# Nanobody design against a Spirochaetales FKBP-type isomerase

Target, an FKBP-type peptidyl-prolyl cis-trans isomerase from Spirochaetales (possibly a single domain): GTGTKVQAGNTVSVNYKGMFLNGEVFDASDFHGGPFQFQAGAGRVIPGWDQMVLDMKKGEKRIAVLPPELAYGERGAGGVIPPNAFLVFEMELVAIK

Starting binder, a 124-residue nanobody: QVQLQESGGGLVQAGESLRLSCAASGGTFSNVRVGWFRQAPGKEREFVASIAPNGYPIYAMDFVKGRFTISRDNSKNTLYLQMNSLKPEDTAVYYCAAERPRDDDYRPFEYDYWGQGTQVTVSS

Modelled complex:
Amino acid sequence: GTGTKVQAGNTVSVNYKGMFLNGEVFDASDFHGGPFQFQAGAGRVIPGWDQMVLDMKKGEKRIAVLPPELAYGERGAGGVIPPNAFLVFEMELVAIK
Amino acid sequence: QVQLQESGGGLVQAGESLRLSCAASGGTFSNVRVGWFRQAPGKEREFVASIAPNGYPIYAMDFVKGRFTISRDNSKNTLYLQMNSLKPEDTAVYYCAAERPRDDDYRPFEYDYWGQGTQVTVSS
Repeated sequence: GTGTKVQAGNTVSVNYKGMFLNGEVFDASDFHGGPFQFQAGAGRVIPGWDQMVLDMKKGEKRIAVLPPELAYGERGAGGVIPPNAFLVFEMELVAIK
Repeated sequence: QVQLQESGGGLVQAGESLRLSCAASGGTFSNVRVGWFRQAPGKEREFVASIAPNGYPIYAMDFVKGRFTISRDNSKNTLYLQMNSLKPEDTAVYYCAAERPRDDDYRPFEYDYWGQGTQVTVSS
């Protein structure tokens, strides 16, 4: 990393790969043509993503297992993420704006 | 806004194949995830398959793997579902759905745009 740390309110750009515990990929930034941008700490993404980026520096790569309360909870998502799922995310912080 | 229209449904015999199409209008869907869902009479709507903008597919594991193939042609704004070896249990209304573009609020696997559905009936 560059030593520049994310602060709440920054717009961050991340590469990511989301997997189930069995290693099966359900989404990745590469599927969508490049990094995803969001406002850190703003609750616009699942809580585990906000927690990850607020602890990261530009250029840092991290892997985390998110419990359901930091991901999609009891509801799951779109018939793809089951209720109460633990999810594995690899994340790379590409830019801080 | 994207509008979605399914076609290709109909009555077929068990063991036959059918190809569903979904045409998008009023915008492109080349930068969003699109998918197929189905609803049989008296049952809740269920996920069948989805496909990311780059063509990476996800299938419902239990009933479609190996028989159904999702694909997309971004140049034609068209989504397809090839259904092989059809069974009476596949009888349902099949819906095309699309996620909101990612430059809005990020809500993966939440489908905001839906077609009206096309009936697939598989007789024994």

The target's site comprised an aromatic-rich pocket (Tyr16, Phe36, Val45, Trp49) flanked by Asp27 and Arg44, a helical edge (Phe31, His32), and a loop (Ala77 to Ile81) near Phe26 and Tyr72. Numbering runs sequentially along each chain, not by an antibody scheme. All structures and outcomes here were computed by a predictive model, and none was measured at the bench.

## The helical edge, loop and pocket

Trial 1 put threonine in place of the binder's Asn54 and aspartate in place of Phe109. Asn54 had rested on target Phe31, with a hydrogen bond between their backbones. Phe109 had packed against target Phe26, Ala77, Val80 and Ile81, its backbone bonded to Gly78. The variant scored far below the starting design, which remained the baseline. No reliable pose emerged; a charge on that nonpolar patch was plausibly costly.

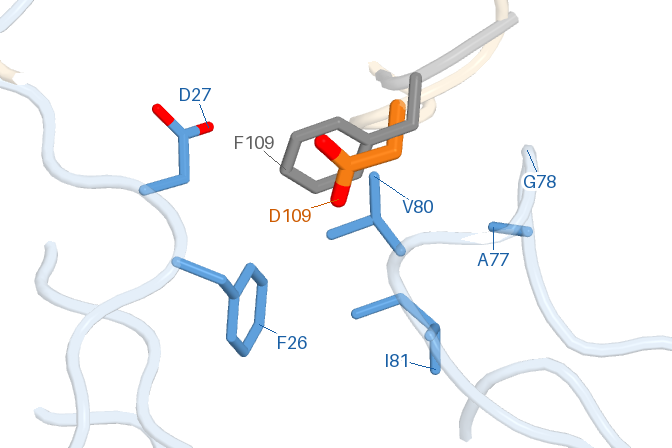
Aspartate in place of Phe109 near target Phe26, Val80 and Ile81, with the old side chain gray, the new one orange and target residues blue. Here and below, any dashes link polar atoms that lie close in one sampled model; the text follows the consensus of the predictions, so the two can differ.

Trial 2 placed serine at Asn54 and isoleucine at Tyr56, two CDR2 positions touching target Phe31. Predicted affinity decreased, and the binder's placement was uncertain. Losing an aromatic partner for Phe31 may have contributed.

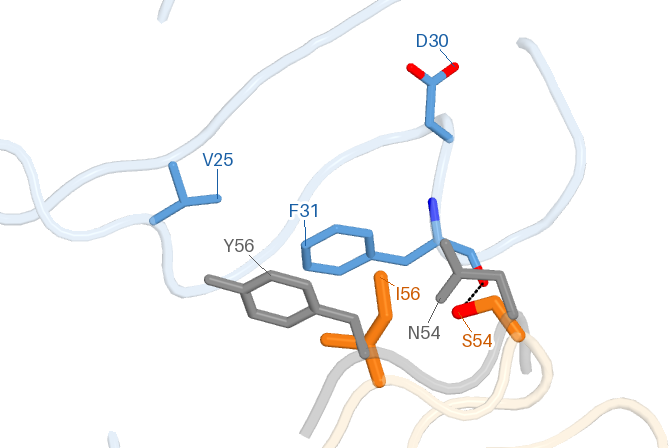
Serine in place of Asn54 and isoleucine in place of Tyr56, near target Val25 and Phe31.

Trial 3 combined arginine in place of Tyr106 with leucine in place of Phe109. Tyr106 had packed on target Phe36, Val45 and Trp49 and hydrogen-bonded to Asp27. The modelled interface deteriorated sharply, leaving no dependable pose. Both hydrophobic patches had lost a ring, so either substitution could have been responsible.

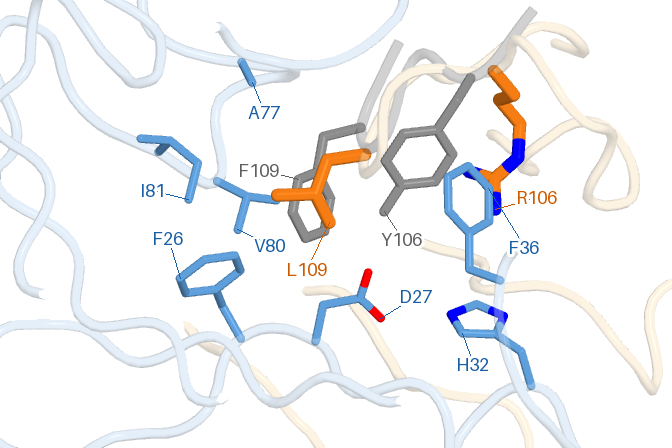
Arginine in place of Tyr106 and leucine in place of Phe109, near target Asp27, Phe36 and Val80.

In trial 4, phenylalanine took the place of Tyr56, beside target Phe31, and glycine that of Tyr106 in the pocket. The pair was computed to be unfavorable, and its geometry was unresolved. Removing a whole side chain seemed likelier to matter than removing a hydroxyl.

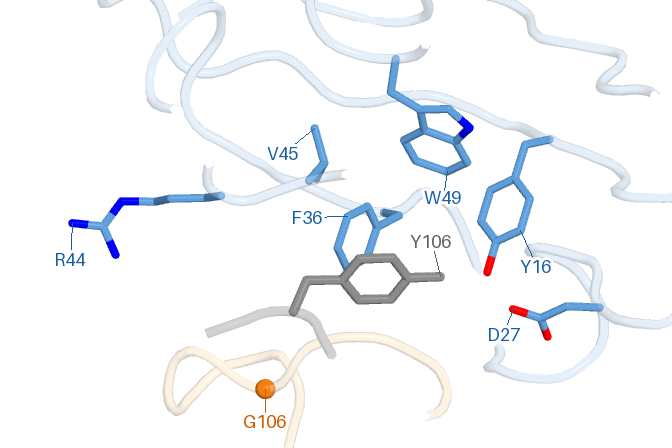
Glycine in place of Tyr106, near target Phe36, Val45 and Trp49.

Trial 5 introduced tyrosine in place of Ala52 and valine in place of Tyr56, both neighbors of target Phe31. It scored below the baseline, without a settled pose. A ring at 52 may have crowded the edge, while valine offered less surface at 56.

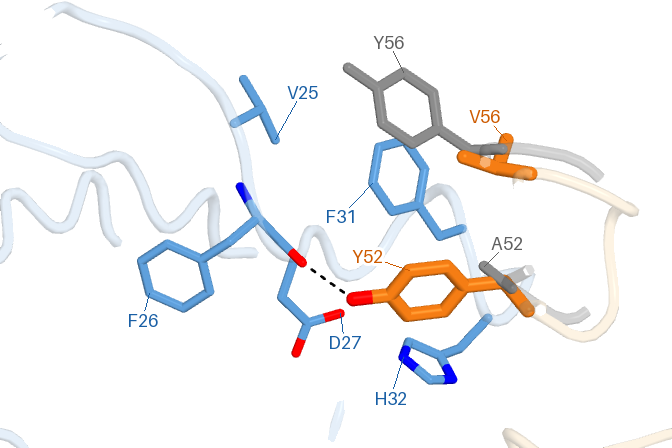
Tyrosine in place of Ala52 and valine in place of Tyr56, near target Phe26 and Phe31.

Trial 6 paired serine in place of Asn54, at target Phe31, with glycine in place of the pocket residue Tyr106. Predicted affinity fell, and no trustworthy complex formed. An emptied pocket was again a reasonable suspect.

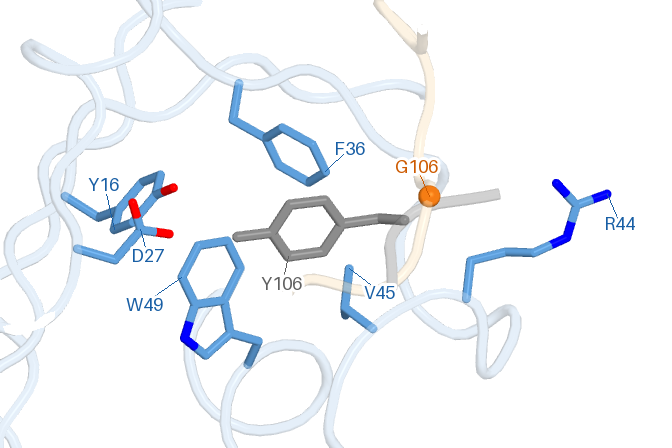
Glycine in place of Tyr106, near target Tyr16, Asp27 and Trp49.

Trial 7 put leucine in place of both Tyr106 and Phe109, the rings in the target's pocket and on its loop. The result was computed to be strongly unfavorable. No pose could be trusted, and greasy side chains alone apparently did not replace the two aromatics.

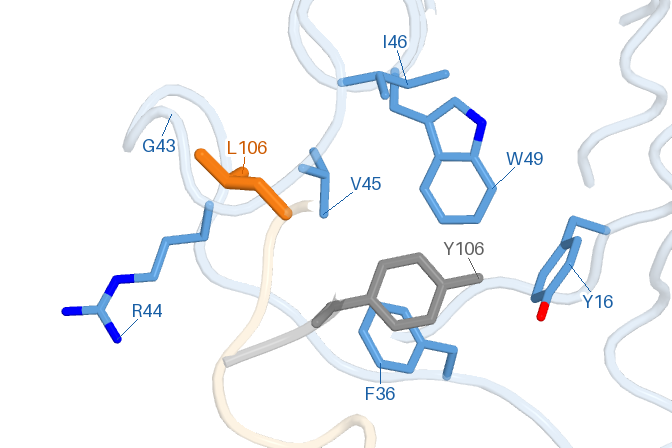
Leucine in place of Tyr106, laid onto the earlier design's pose, near target Phe36, Val45 and Trp49.

## Around target Asp27 and Arg44

Trial 8 used histidine in place of Arg33, which had formed a salt bridge with target Asp27, and isoleucine in place of Asp105, which had grazed target Arg44. The modelled interface improved, and this design became the baseline.

His33 hydrogen-bonded to target Asp27 and His32, while Ile105 only brushed Phe36 and Arg44. Elsewhere, binder Asn31 gained a backbone hydrogen bond to target His32, Tyr106 a backbone bond with Arg44, and Tyr111 contact with Gly78. Compact histidine may have let the loops seat more closely, though the substitutions were not tested separately.

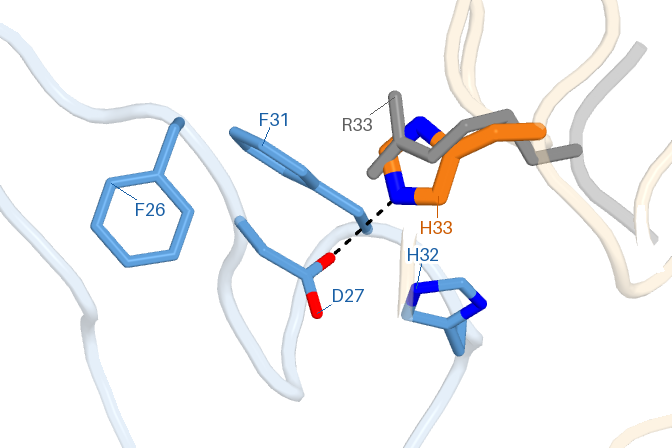
Histidine in place of Arg33, near target Asp27 and His32.

Trial 9 set serine in place of Asp104, the salt-bridge partner of target Arg44, and lysine in place of Phe109 on the loop patch. Predicted affinity decreased. Ser104 made only glancing contacts. Lys109 still packed on target Phe26, Ala77 and Val80 and bonded to the Phe26 backbone, but lost Ile81 and Gly78. Binder Asn54, Ile58 and Tyr111 also lost contacts. Lysine's long chain seemed to replace the ring only partly, and the missing salt bridge may have added to the cost.

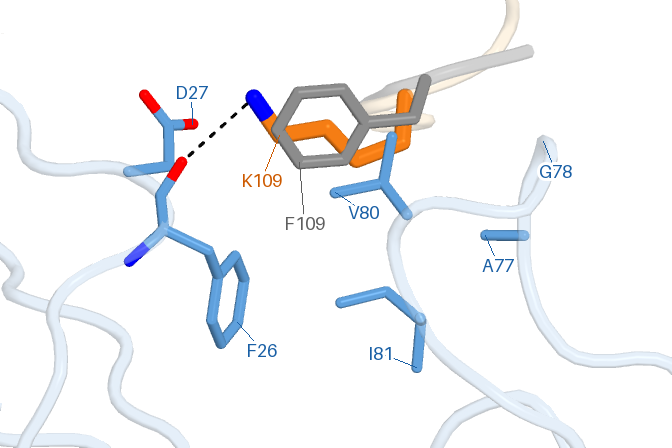
Lysine in place of Phe109, near target Phe26, Ala77 and Val80.

Trial 10 tested leucine in place of Asn54, at target Phe31, and phenylalanine in place of Tyr106, which by now also touched target Tyr16 and Phe89. This design scored below the baseline. Leu54 preserved the old contacts, and Phe106 stayed in the pocket but lost Phe89 and the hydrogen bond to Asp27. Binder Tyr56 gained a bond to the target's Val25 backbone, while Asn31 lost its bond to His32. The pattern suggested a role for the Tyr106 hydroxyl.

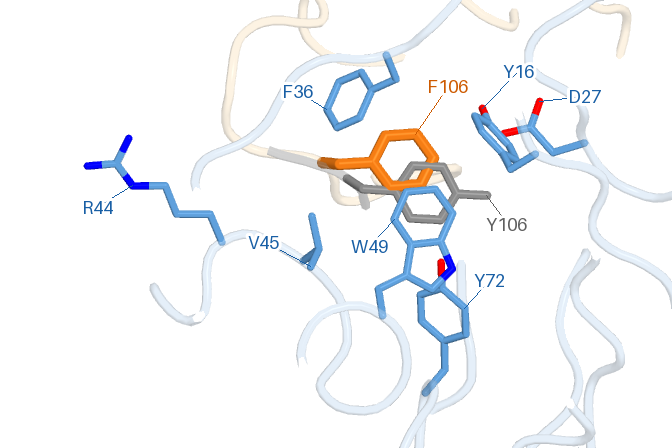
Phenylalanine in place of Tyr106, near target Asp27, Phe36 and Trp49.

## The pocket and its rim

Trial 11 brought isoleucine in place of Tyr106 and leucine in place of Phe109, at the target's pocket and loop respectively. The modelled interface deteriorated, with no clear binding geometry. As in trial 7, branched side chains probably covered less than the flat rings had.

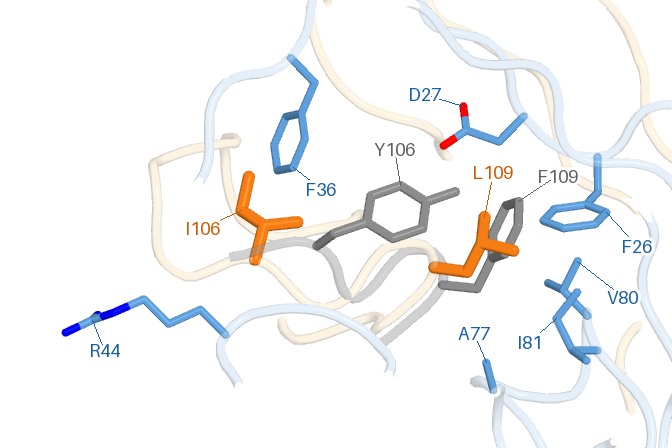
Isoleucine in place of Tyr106 and leucine in place of Phe109, near target Phe26, Phe36 and Val80.

Trial 12 had phenylalanine in place of Tyr56, which touched target Val25 and Phe31, and aspartate in place of Pro108, which lay on target Tyr72. Predicted affinity dropped steeply, and the pose was uncertain. Aspartate may have loosened CDR3 while presenting a charge to an aromatic ring.

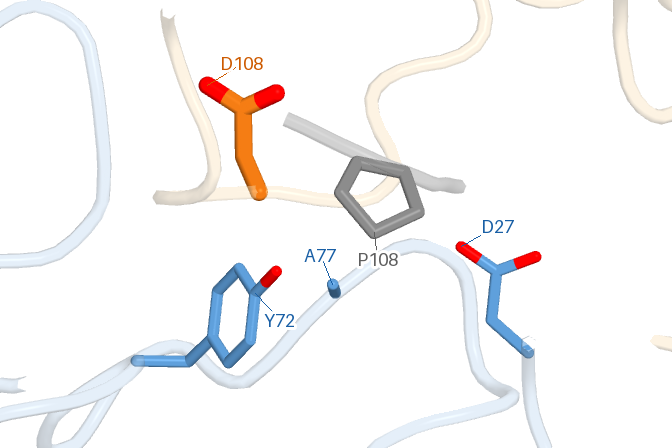
Aspartate in place of Pro108, laid onto the earlier design's pose, near target Tyr72.

Trial 13 returned to serine in place of Asp104, opposite target Arg44, now with valine in place of Phe109 on the loop. It scored far below the baseline and gave no convincing pose. Only position 109 differed from trial 9, so valine fared worse than lysine, perhaps because it was too short to span the patch.

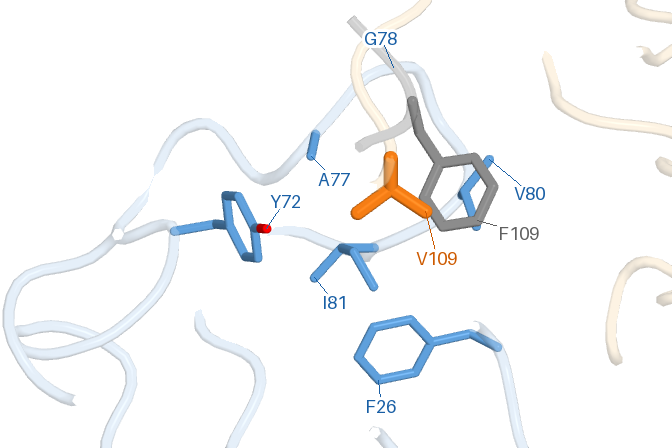
Valine in place of Phe109, near target Phe26, Val80 and Ile81.

Trial 14 joined leucine in place of Pro53, which packed on target Phe31 and His32, with histidine in place of Tyr111, which touched target Gly78. Computation found the pair highly unfavorable. With no firm pose to inspect, an altered CDR2 turn and a smaller ring at 111 both remained possible causes.

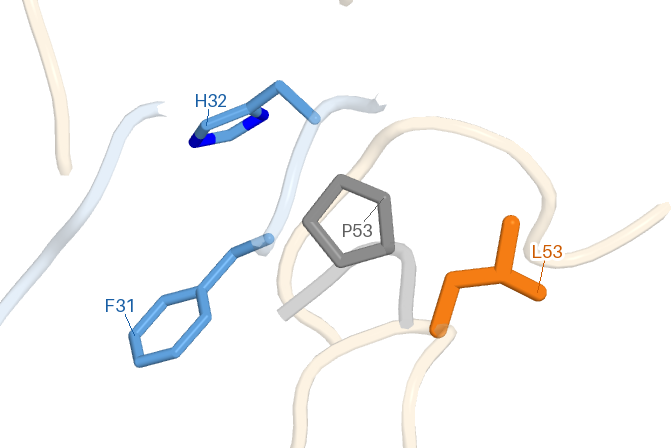
Leucine in place of Pro53, near target Phe31 and His32.

Trial 15 put proline in place of Arg102 and glycine in place of Tyr106 in the pocket. Arg102 had hydrogen-bonded to target Tyr16 and His32, paired with Asp27, and packed on His32 and Phe36. The modelled interface deteriorated severely, and the binder could not be placed reliably. Much of CDR3's polar bonding and packing had presumably vanished together.

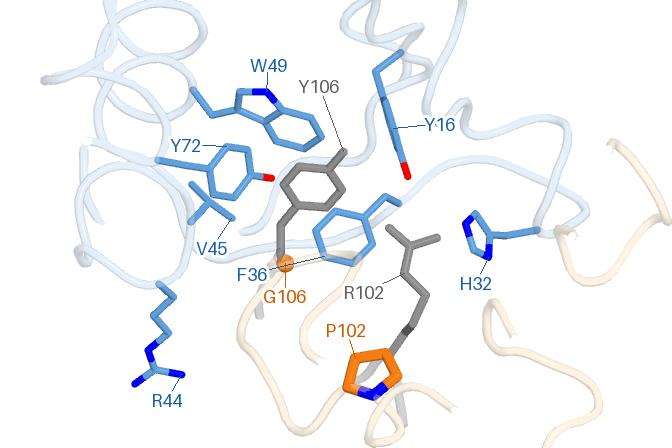
Glycine in place of Tyr106 and proline in place of Arg102, near target Tyr16, His32 and Phe36.

## The flanks of the site

Trial 16 placed tyrosine at Ile105, which had skimmed target Phe36 and Arg44, and tryptophan at Tyr111, which lay against target Gly78. Predicted affinity increased greatly, making this the new baseline.

Tyr105 packed on target Arg44, and Trp111 kept the Gly78 contact while adding a hydrogen bond to its backbone. Aromatic faces suit arginine's flat, charged group, and tryptophan can both cover a glycine and donate a hydrogen bond. Either or both could explain the gain.

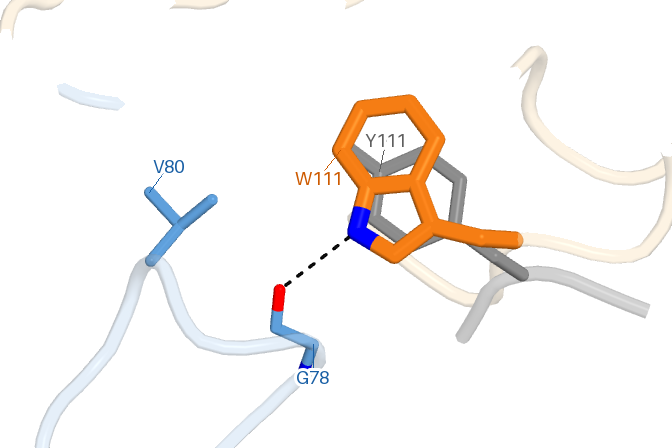
Tryptophan in place of Tyr111, near target Gly78 and Val80.

Trial 17 tried lysine in place of Ala52, beside target Phe31, and aspartate in place of Ile58, which packed on target Phe26 and Val80. The variant scored far below the baseline. Lys52 still touched Phe31, but Asp58 had no stable contact. Binder Tyr56 lost its packing and His33 its bond to target Asp27, although Phe37 and the Phe109 backbone picked up contacts with Gly78. The new charges probably disturbed CDR2's fit on a nonpolar surface.

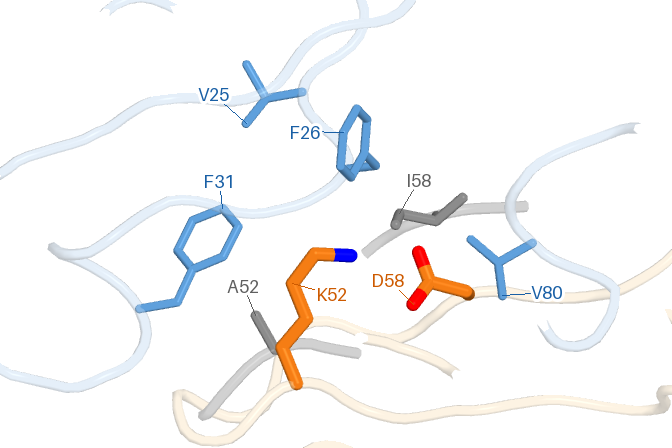
Lysine in place of Ala52 and aspartate in place of Ile58, near target Phe26, Phe31 and Val80.

Trial 18 combined isoleucine in place of Asp103, marginally in contact with target Phe36, and arginine in place of Tyr106 in the pocket. The change was computed to be unfavorable. Ile103 made no lasting contact. Arg106 lay on target Arg44 and Val45, bonding to the Val45 backbone, but missed the pocket's aromatics. Binder Tyr105 gained target Phe36, whereas Ile58 and Arg102 lost some packing and Asp104 its salt bridge. Arginine seemed a poor match for the hydrophobic pocket.

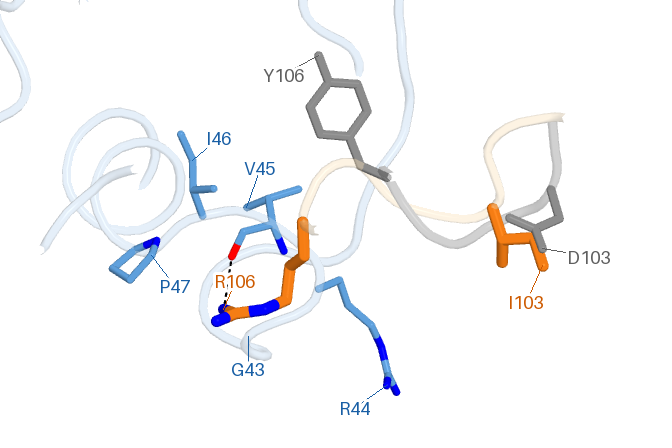
Arginine in place of Tyr106 and isoleucine in place of Asp103, with the old binder laid onto the new pose, near target Arg44 and Val45.

## The final design and the target's preferences

The best design came from trial 16 and carried His33, Tyr105 and Trp111. It scored far above the start, with moderate confidence in its predicted interface.

Final sequence: QVQLQESGGGLVQAGESLRLSCAASGGTFSNVHVGWFRQAPGKEREFVASIAPNGYPIYAMDFVKGRFTISRDNSKNTLYLQMNSLKPEDTAVYYCAAERPRDDYYRPFEWDYWGQGTQVTVSS

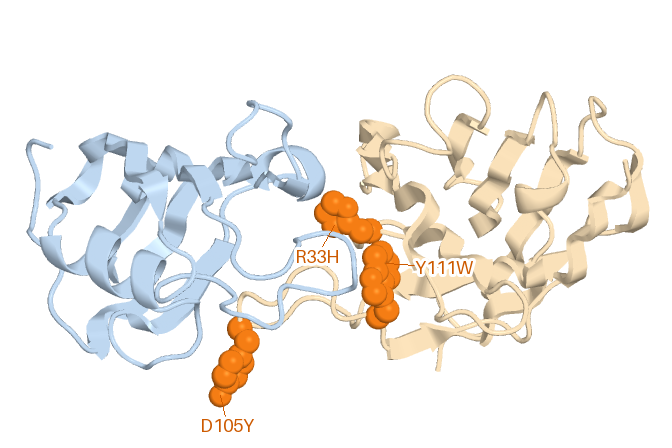
The whole final complex, with the target pale blue, the binder pale orange and side chains that differ from the start as orange spheres.

The predictions favored a CDR3 built on aromatics: Tyr106 filling the target's pocket and bonding to Asp27, Phe109 spanning Phe26 and the loop, Tyr105 on Arg44, and Trp111 on Gly78. Polar support came from binder His33 at target Asp27, Arg102 at Tyr16 and His32, and Asp104 at Arg44. Binder Ala52, Pro53, Asn54 and Tyr56 enclosed target Phe31, while nonpolar Phe47 and Ile58 covered Val80 and Pro108 met Tyr72.

The predictions disfavored variants that removed the rings at binder positions 106 or 109, replaced either contacting proline, or put charges against the hydrophobic patches. Because all substitutions came in pairs, these preferences remained inferences for any single position.